Mutations in a nanobody designed against a DUF3597 domain-containing protein

The target was a DUF3597 domain-containing protein from Pseudomonadota: MDVVGKLEDLAARHPEKLNWKTSIVDLLKLLDLDSSPQARKELAGELGCPPEKMGDSAQMNTWLHKAVLQKLAENGGNVPPELLH

The starting nanobody, numbered sequentially along its chain, was: EVQLVESGGGLVQPGRSLTLSCAASGFRVFFALMGWYRQAPGKQRELVAAIIFGGISYADSVKGRFTISRDNAKNSIYLQMNSLRPEDTALYYCAARDKTTGRTYWGQGTQVTVSS

Backbone model:
């Protein structure tokens, strides 16, 4: 199952309607992660947000939304065979 | 620096339960492939359970008895072990795999001993 399909399943079961495709706050809520402004700034720094974007919440949030989705896609939702055995 | 710290092991009688915890630092467990492994004396280390975004997997020998879970707020994973058997006796390790580098990080292990 791909990342988008998994996120759509989570959103369909979530009691709150979350605009995860466009809102980083809603994406983080969907993933059961802290979505506060401080938490977003910490996560953006951890994921490598360029310093010039860290000082502008809108630029940081746009970057972070893409970065979180990209990180999930890199893991693909698969468990490598060596970790299964 | 990446660190994994296991806890919750001990000596228990067959049929009883234990919960193992693994607290992670230096990375977010949510974005990682996390797992529990065990190694009994004289045997190879074997995967017990794994968790990643979108999936959980168990070794056949523990299905229905063990449950892996993740708490993102505490940056921790857990292994609930029910209906313990003597053959579950082992040193249990928390592991994290960095898919980007292929590197696996290991904790020190926590001993689980199931004996009458």
């Amino acid at each position: 199952m791909d990342v988008v399909g998994k996120l759509e399943d989570l959103a369909a079961r979530h009691p709150e309607k979350l605009n995860w495709k466009t809102s980083i706050v809603d994406l983080l809520k969907l993933l059961d992660l802290d979505s506060s402004p401080q938490a977003r700034k910490e996560l953006a720094g951890e994921l490598g947000c360029p310093p010039e974007k860290m000082g502008d919440s809108a630029q940081m949030n746009t970057w972070l939304h893409k970065a979180v989705l990209q990180k999930l896609a890199e893991n693909g939702g698969n468990v490598p065979p060596e970790l299964l055995h | 620096e990446v660190q994994l710290v296991e806890s919750g092991g001990g000596l228990v009688q067959p049929g009883r339960s234990l919960t193992l915890s693994c607290a992670a630092s230096g990375f977010r467990v949510f974005f990682a492939l996390m797992g529990w492994y065990r190694q009994a004396p004289g045997k190879q280390r074997e995967l017990v359970a794994a968790i990643i975004f979108g999936g959980i997997s168990y070794a056949d020998s523990v299905k229905g008895r063990f449950t892996i879970s993740r708490d993102n707020a505490k940056n921790s994973i857990y292994l609930q072990m029910n209906s313990l058997r003597p053959e579950d006796t082992a040193l249990y390790y928390c592991a994290a795999r960095d898919k980007t580098t292929g590197r696996t990080y290991w904790g020190q292990g926590t001993q689980v001993t199931v004996s009458s």

Every structure and every effect on binding described here came from computational prediction, and none was measured.

Round 1 made F30M/F53Y in the binder. F30, in CDR1, lay against target L31, L33 and L72, while F53, in CDR2, touched target K6, L7, L10, L31 and L72. With these mutations, engagement with the target was predicted to be preserved, and the starting design remained the current lead. M30 kept target L31 and L33, and Y53 sat among target V3, L7, L31 and L72. Both replacements probably supplied enough nonpolar surface for this leucine-rich face.

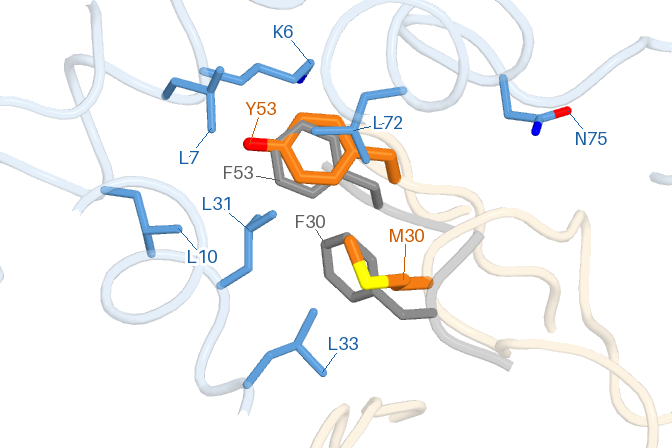
F30M and F53Y near target L7, L31, L33 and L72, with old side chains in gray, new ones in orange and target residues in blue. Dashes in these pictures mark polar contacts in a single prediction; the text goes by what most predictions agree on, which may be fewer bonds.

Round 2 tried F31L/L33I in CDR1. Binder F31 rested on target V68, K71 and L72, with a backbone hydrogen bond to N75, and binder L33 touched target V79, P80 and L83. The pair was predicted to be highly beneficial for binding and became the current lead. Binder L31 exchanged target V68 for target L47 and kept its other partners, while I33 now lay against target N75. In CDR2, G54 gained a backbone-to-backbone hydrogen bond with target G76, although framework Y37 lost target L83. The reshaped side chains may have let the whole binder seat differently, but neither mutation was tested alone.

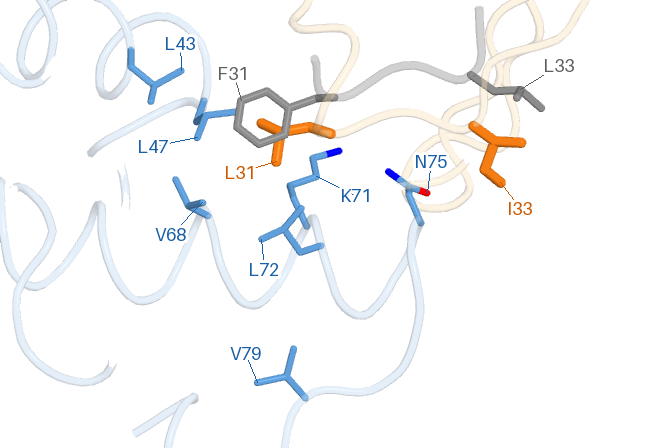
F31L and L33I with target L47, V68, K71, L72, N75 and V79.

Round 3 introduced I52S in CDR2, where the isoleucine leaned on target G76. Computed affinity came out essentially unchanged, and the serine was not kept. It stayed against G76 and added a hydrogen bond to the backbone of target G77. That polar contact may have roughly repaid the loss of nonpolar bulk.

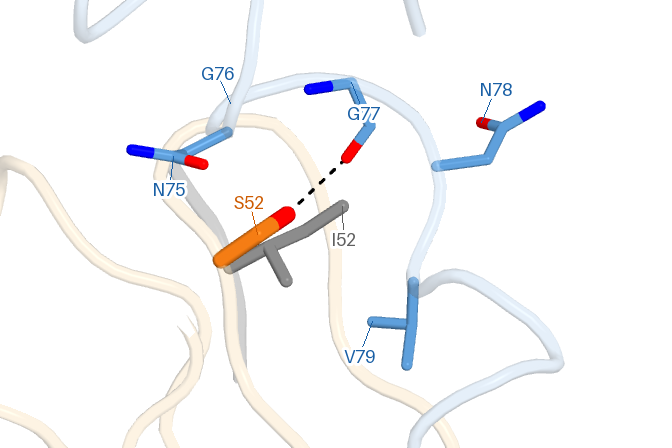
I52S beside the target segment from N75 to V79.

Round 4 combined F30Y/G54P. Binder F30 touched target L31 and L33, and G54 made its backbone hydrogen bond to target G76. Adding the pair was expected to make binding weaker, so it was dropped. Y30 touched the same leucines, whereas P54 met target M1 and K6 and no longer bonded to G76. Proline lacks an amide hydrogen and restricts the backbone, which could explain the loss, though a tyrosine hydroxyl beside leucines might also have cost something.

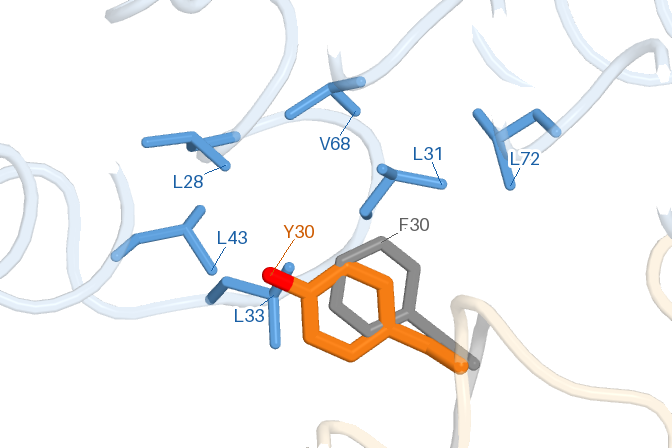
F30Y among target L31, L33, V68 and L72.

Round 5 tested I52T/S57E in CDR2. I52 rested on target G76, and S57 had no consistent partner. The predicted verdict was an improvement, and this variant became the current lead. T52 touched target G76 and V79 and hydrogen-bonded to the G77 backbone, while E57 reached target V79 and L84, presumably through its methylene groups. Serine at 52 had made the same hydrogen bond without a gain, so the extra nonpolar contact seemed the likelier cause, whether it came from one position or both.

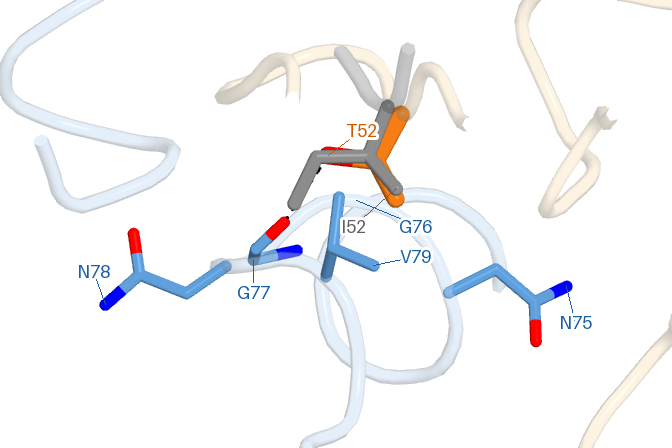
I52T next to target G76, G77 and V79.

Round 6 made F30V alone. In the current lead, binder F30 contacted target L31, L33, V68 and L72. With valine there, engagement was predicted to be enhanced, and the mutation was carried forward. V30 touched only target L33, framework N72 shifted from target L33 to D32, and binder T100 came against target E74. The contacts did not readily explain the gain, although a smaller side chain may have eased crowding around CDR1.

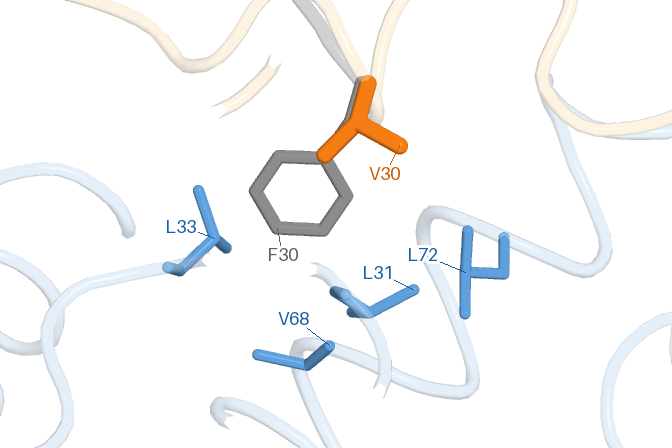
F30V with target L31, L33, V68 and L72.

Round 7 moved to CDR3 with D98E. The aspartate formed a salt bridge with target K71 and a hydrogen bond to target N75. The mutation was predicted to be neutral for binding and was left behind. E98 kept the salt bridge but not the hydrogen bond, and binder T100 lost its own bond to K71. The exact reach of this carboxylate apparently mattered little.

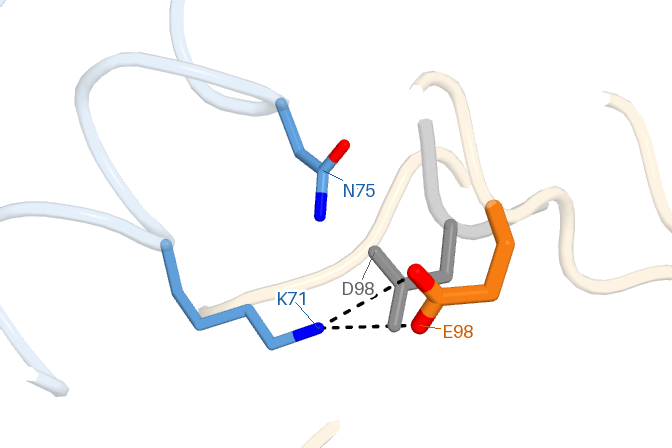
D98E beside target K71 and N75.

Round 8 paired G26R/L31T in CDR1. G26 only grazed target E46, while binder L31 lay on target K71 and L72 and bonded through its backbone to N75. Modelled affinity turned out far lower, and the pair was rejected. The variant could not be placed reliably on the target, leaving no new contacts to interpret. A short, polar threonine may have served the leucine's nonpolar site poorly, or replacing the glycine may have distorted the loop.

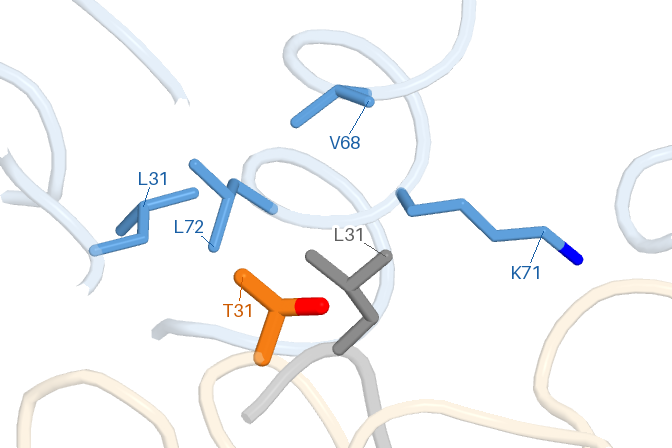
L31T near target V68, K71 and L72, with the variant laid onto the earlier design's pose.

Round 9 tried A50F/F53N in CDR2. A50 touched target V79. F53 was surrounded by target V3, K6, L7, L10, L31, L72 and G76, with a backbone hydrogen bond to K6. These mutations were expected to make binding much weaker, and the current lead stood. F50 reached target V79 and L84, but N53 merely brushed K6, L72 and G76, and binder T52 lost its bond to target G77. Removing the aromatic ring from its hydrophobic pocket was the likeliest cause, though the added bulk at 50 could have contributed.

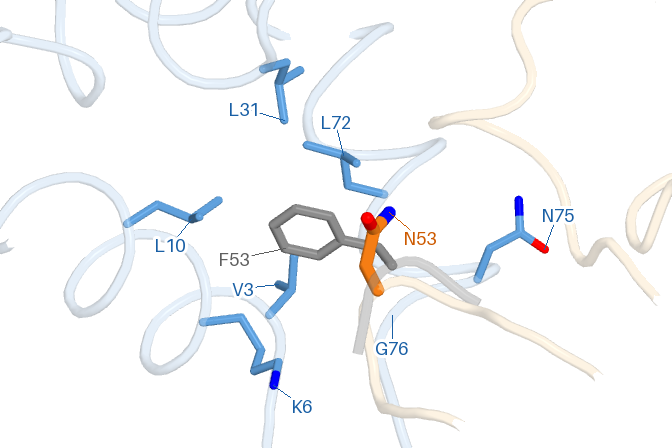
F53N among target V3, K6, L10, L31, L72 and G76.

Round 10 introduced F27I/E57Y. Binder F27 bonded through its backbone to target E46, and E57 lay across target V79 and L84. The computed verdict was no real change, and neither mutation was kept. Both new residues reproduced the old contacts. That made chemical sense, since a backbone bond needs no particular side chain and a tyrosine ring can cover a nonpolar patch.

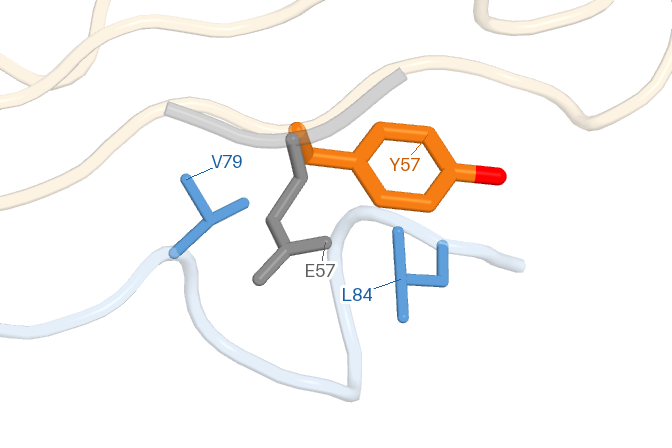
E57Y with target V79 and L84.

Round 11 made G55H at a CDR2 glycine that only skimmed target G77 and V79. Engagement was predicted to be preserved, so the current lead kept its glycine. The histidine settled against target N78 and V79, while binder T52 lost contact with V79. There appeared to be room for a side chain here, but its contacts may simply have replaced others.

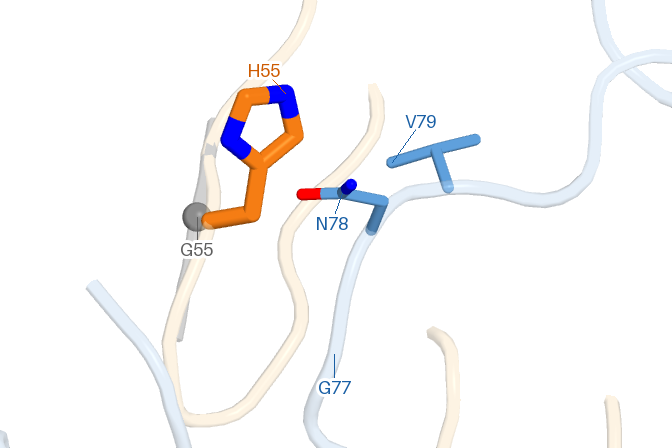
G55H beside target G77, N78 and V79.

Round 12 tested E57V, replacing the binder glutamate that touched target V79 and L84. The mutation was predicted to be neutral and was not adopted. The shorter valine retained V79 but no longer reached L84. This suggested that neither the negative charge nor the L84 contact was essential at this position.

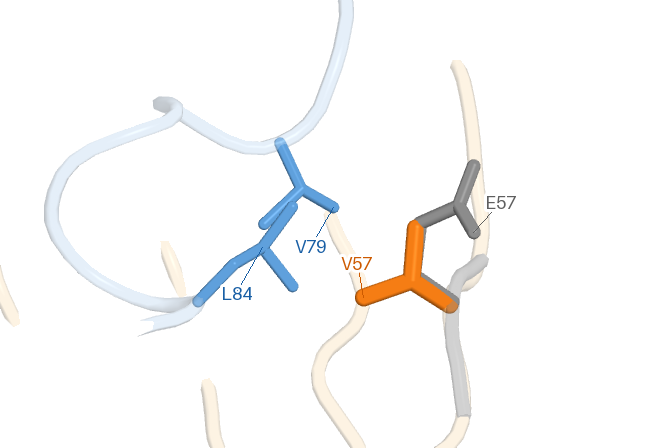
E57V near target V79 and L84.

Round 13 combined D98N/T100Q in CDR3. D98 had its salt bridge to target K71 and hydrogen bond to N75, while T100 bonded to K71 and leaned on target E74. Predicted affinity was about the same, and the current lead stayed. N98 had no persistent contact, Q100 hydrogen-bonded to E74, and binder R97 lost its salt bridge to target E82. These salt bridges probably contributed little net energy, as is common where water competes for charged groups.

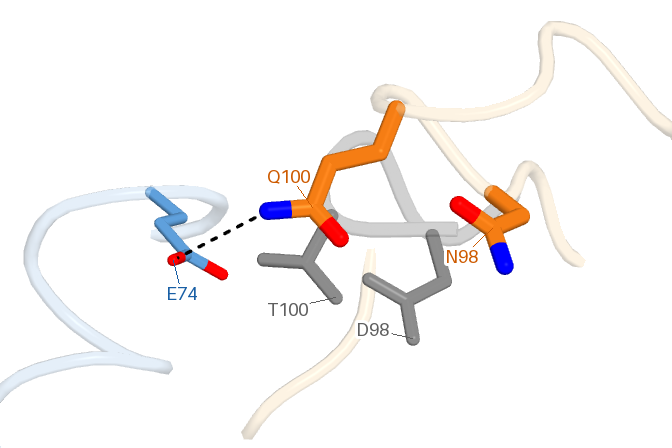
D98N and T100Q near target E74, with the old binder laid onto the new pose.

Round 14 tried K99T, at a binder lysine whose contact was a backbone hydrogen bond to target N75. Adding it was expected to leave binding much as it was, and it was set aside. T99 kept that bond and added hydrogen bonds to N75 and to the backbone of target E74. The new bonds may only have paid for the water they displaced.

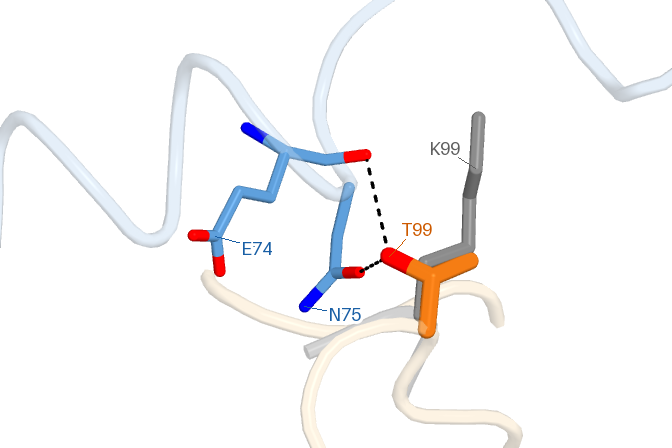
K99T with target E74 and N75.

Round 15 made E57F/T100K. Binder E57 rested on target V79 and L84, and T100 engaged target K71 and E74. The modelled verdict was no appreciable change, leaving the current lead in place. F57 covered the same patch as the glutamate. K100 lay against E74 without forming a salt bridge and gave up the bond to K71, so a positive charge beside that acid brought no evident advantage in this pairing.

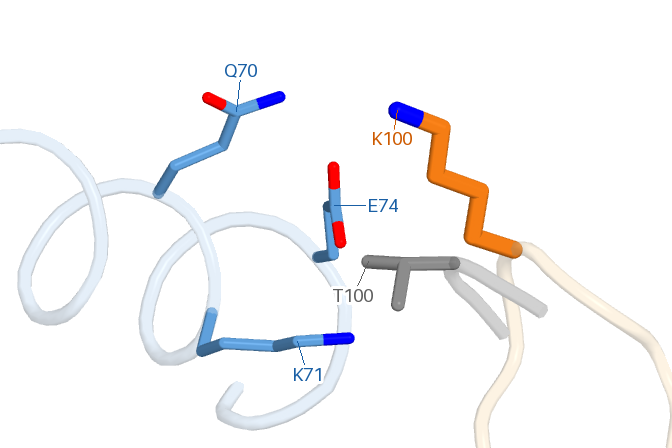
T100K near target Q70, K71 and E74.

Round 16 introduced K99N/T100S, where binder K99 bonded through its backbone to target N75 and T100 contacted target K71 and E74. Engagement was predicted to hold steady, and the pair was not taken forward. N99 kept the N75 bond and added one to the E74 backbone, while S100 retained the K71 bond but lost contact with E74. Small polar residues seemed largely interchangeable here.

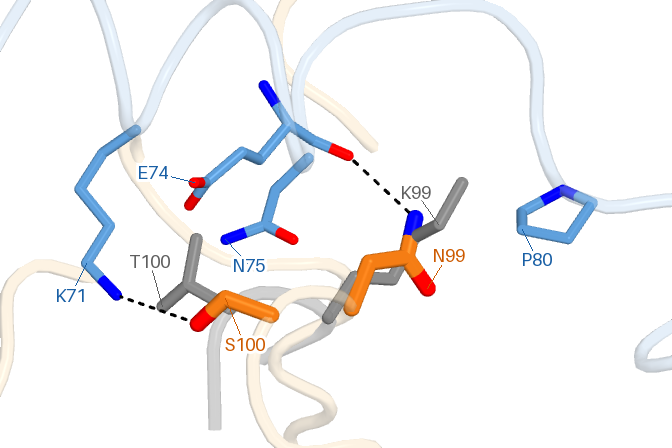
K99N and T100S with target K71, E74, N75 and P80.

Round 17 tested R97Y/K99R. Binder R97 formed a salt bridge with target E82, and K99 had its backbone bond to target N75. The pair was predicted to be neutral for binding, so the current lead was unchanged. Y97 made only glancing contact with target N75 and L83, while R99 kept the backbone bond and lay along target E74 and P80. Either the salt bridge was worth little or the contacts of R99 made up for it.

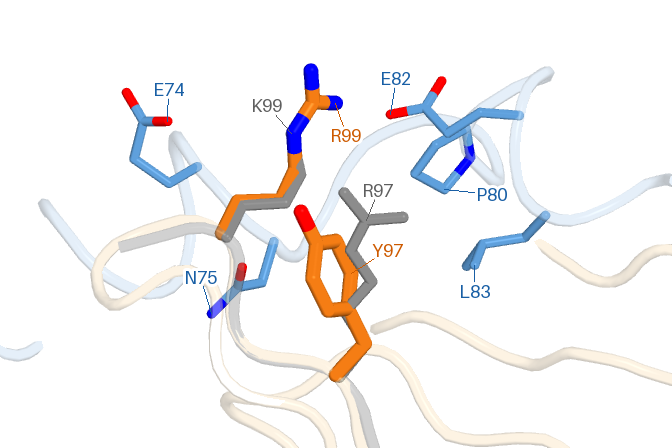
R97Y and K99R among target E74, N75, P80, E82 and L83.

Round 18 paired L31D/E57D. Binder L31 sat on target K71 and L72 with its backbone bonded to N75, and E57 touched target V79 and L84. Computed affinity fell steeply, and the variant was discarded. No trustworthy binding geometry emerged. Since position 57 had accepted quite different side chains, the cost of burying a carboxylate at 31 was the more plausible cause, although the mutations were not separated.

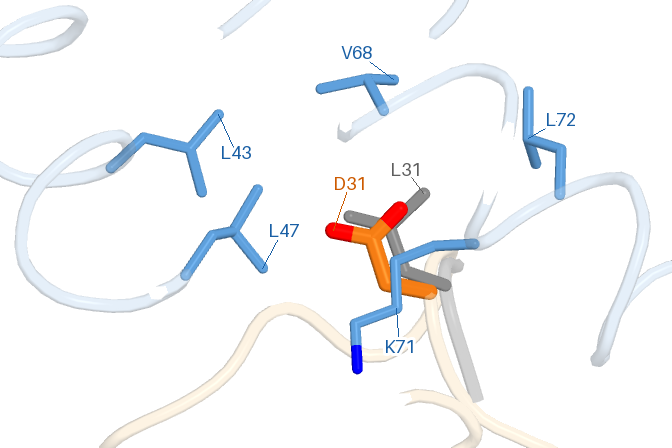
L31D near target L47, V68, K71 and L72, with the variant laid onto the earlier design's pose.

Round 19 made F27N/R28Q in CDR1. F27 had its backbone bond to target E46, while R28 formed a salt bridge with E46 and stretched along target L33 and L43. The pair was expected to make binding far weaker and was not kept. The modelled complex was too uncertain to read contacts from. Glutamine lacks the charge and reach of arginine, and asparagine at 27 may have removed hydrophobic support for the loop that isoleucine could still provide. Either could have been responsible.

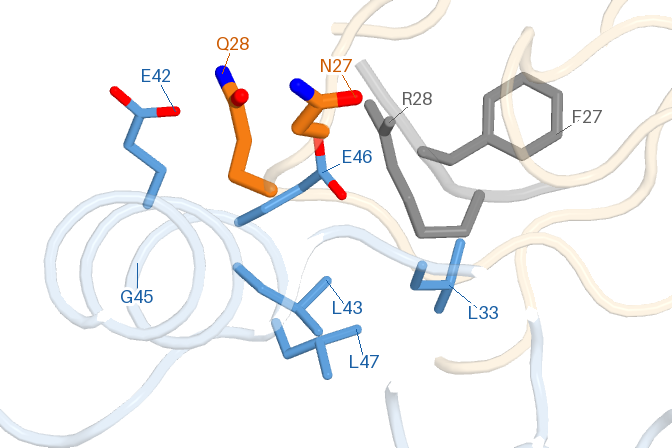
F27N and R28Q near target L33, L43 and E46, with the variant laid onto the earlier design's pose.

The best design of the series was the one from round 6, carrying F30V/F31L/L33I/I52T/S57E. It had a confidently modelled interface and was predicted to bind far better than the starting nanobody.

Its sequence was: EVQLVESGGGLVQPGRSLTLSCAASGFRVVLAIMGWYRQAPGKQRELVAAITFGGIEYADSVKGRFTISRDNAKNSIYLQMNSLRPEDTALYYCAARDKTTGRTYWGQGTQVTVSS

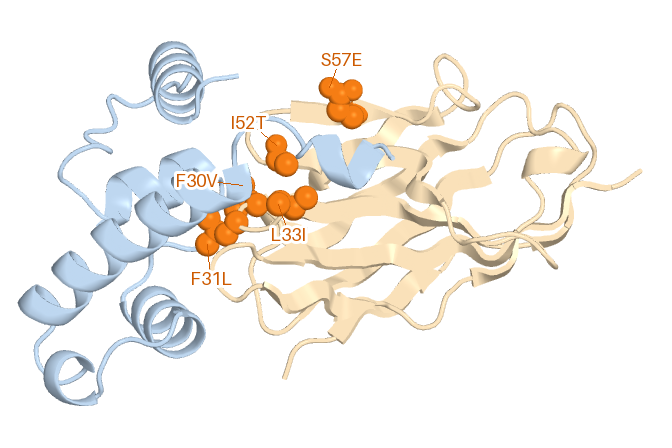
The final complex, with the target in pale blue, the binder in pale orange and the side chains that differ from the start as orange spheres.

Taken together, the predictions favored a binder that held this target mainly through nonpolar contacts from CDR1 and CDR2. They favored an aromatic ring at binder position 53, in the pocket lined by target L7, L10, L31 and L72, and leucine at binder 31, against target K71 and L72, accompanied by isoleucine at 33. At binder 30, valine was preferred to phenylalanine despite touching less, the only gain traced to a single mutation. Along the target's G76 to V79 loop, the preferred binder had threonine at 52, glycine at 54 and a side chain at 57 able to reach V79, whether glutamate, valine or an aromatic. The predictions also supported keeping a hydrophobic residue at binder 27 and arginine at 28, opposite target E46. CDR3 positions 97 to 100 tolerated varied, mostly polar replacements, and extra hydrogen bonds there bought no clear gain.

The changes to avoid were all seen in pairs, so the blame remained an inference. The predictions disfavored variants with a polar or charged residue at binder 31, a small polar residue at 53 alongside added bulk at 50, proline at 54 alongside tyrosine at 30, or neutral amides at both 27 and 28.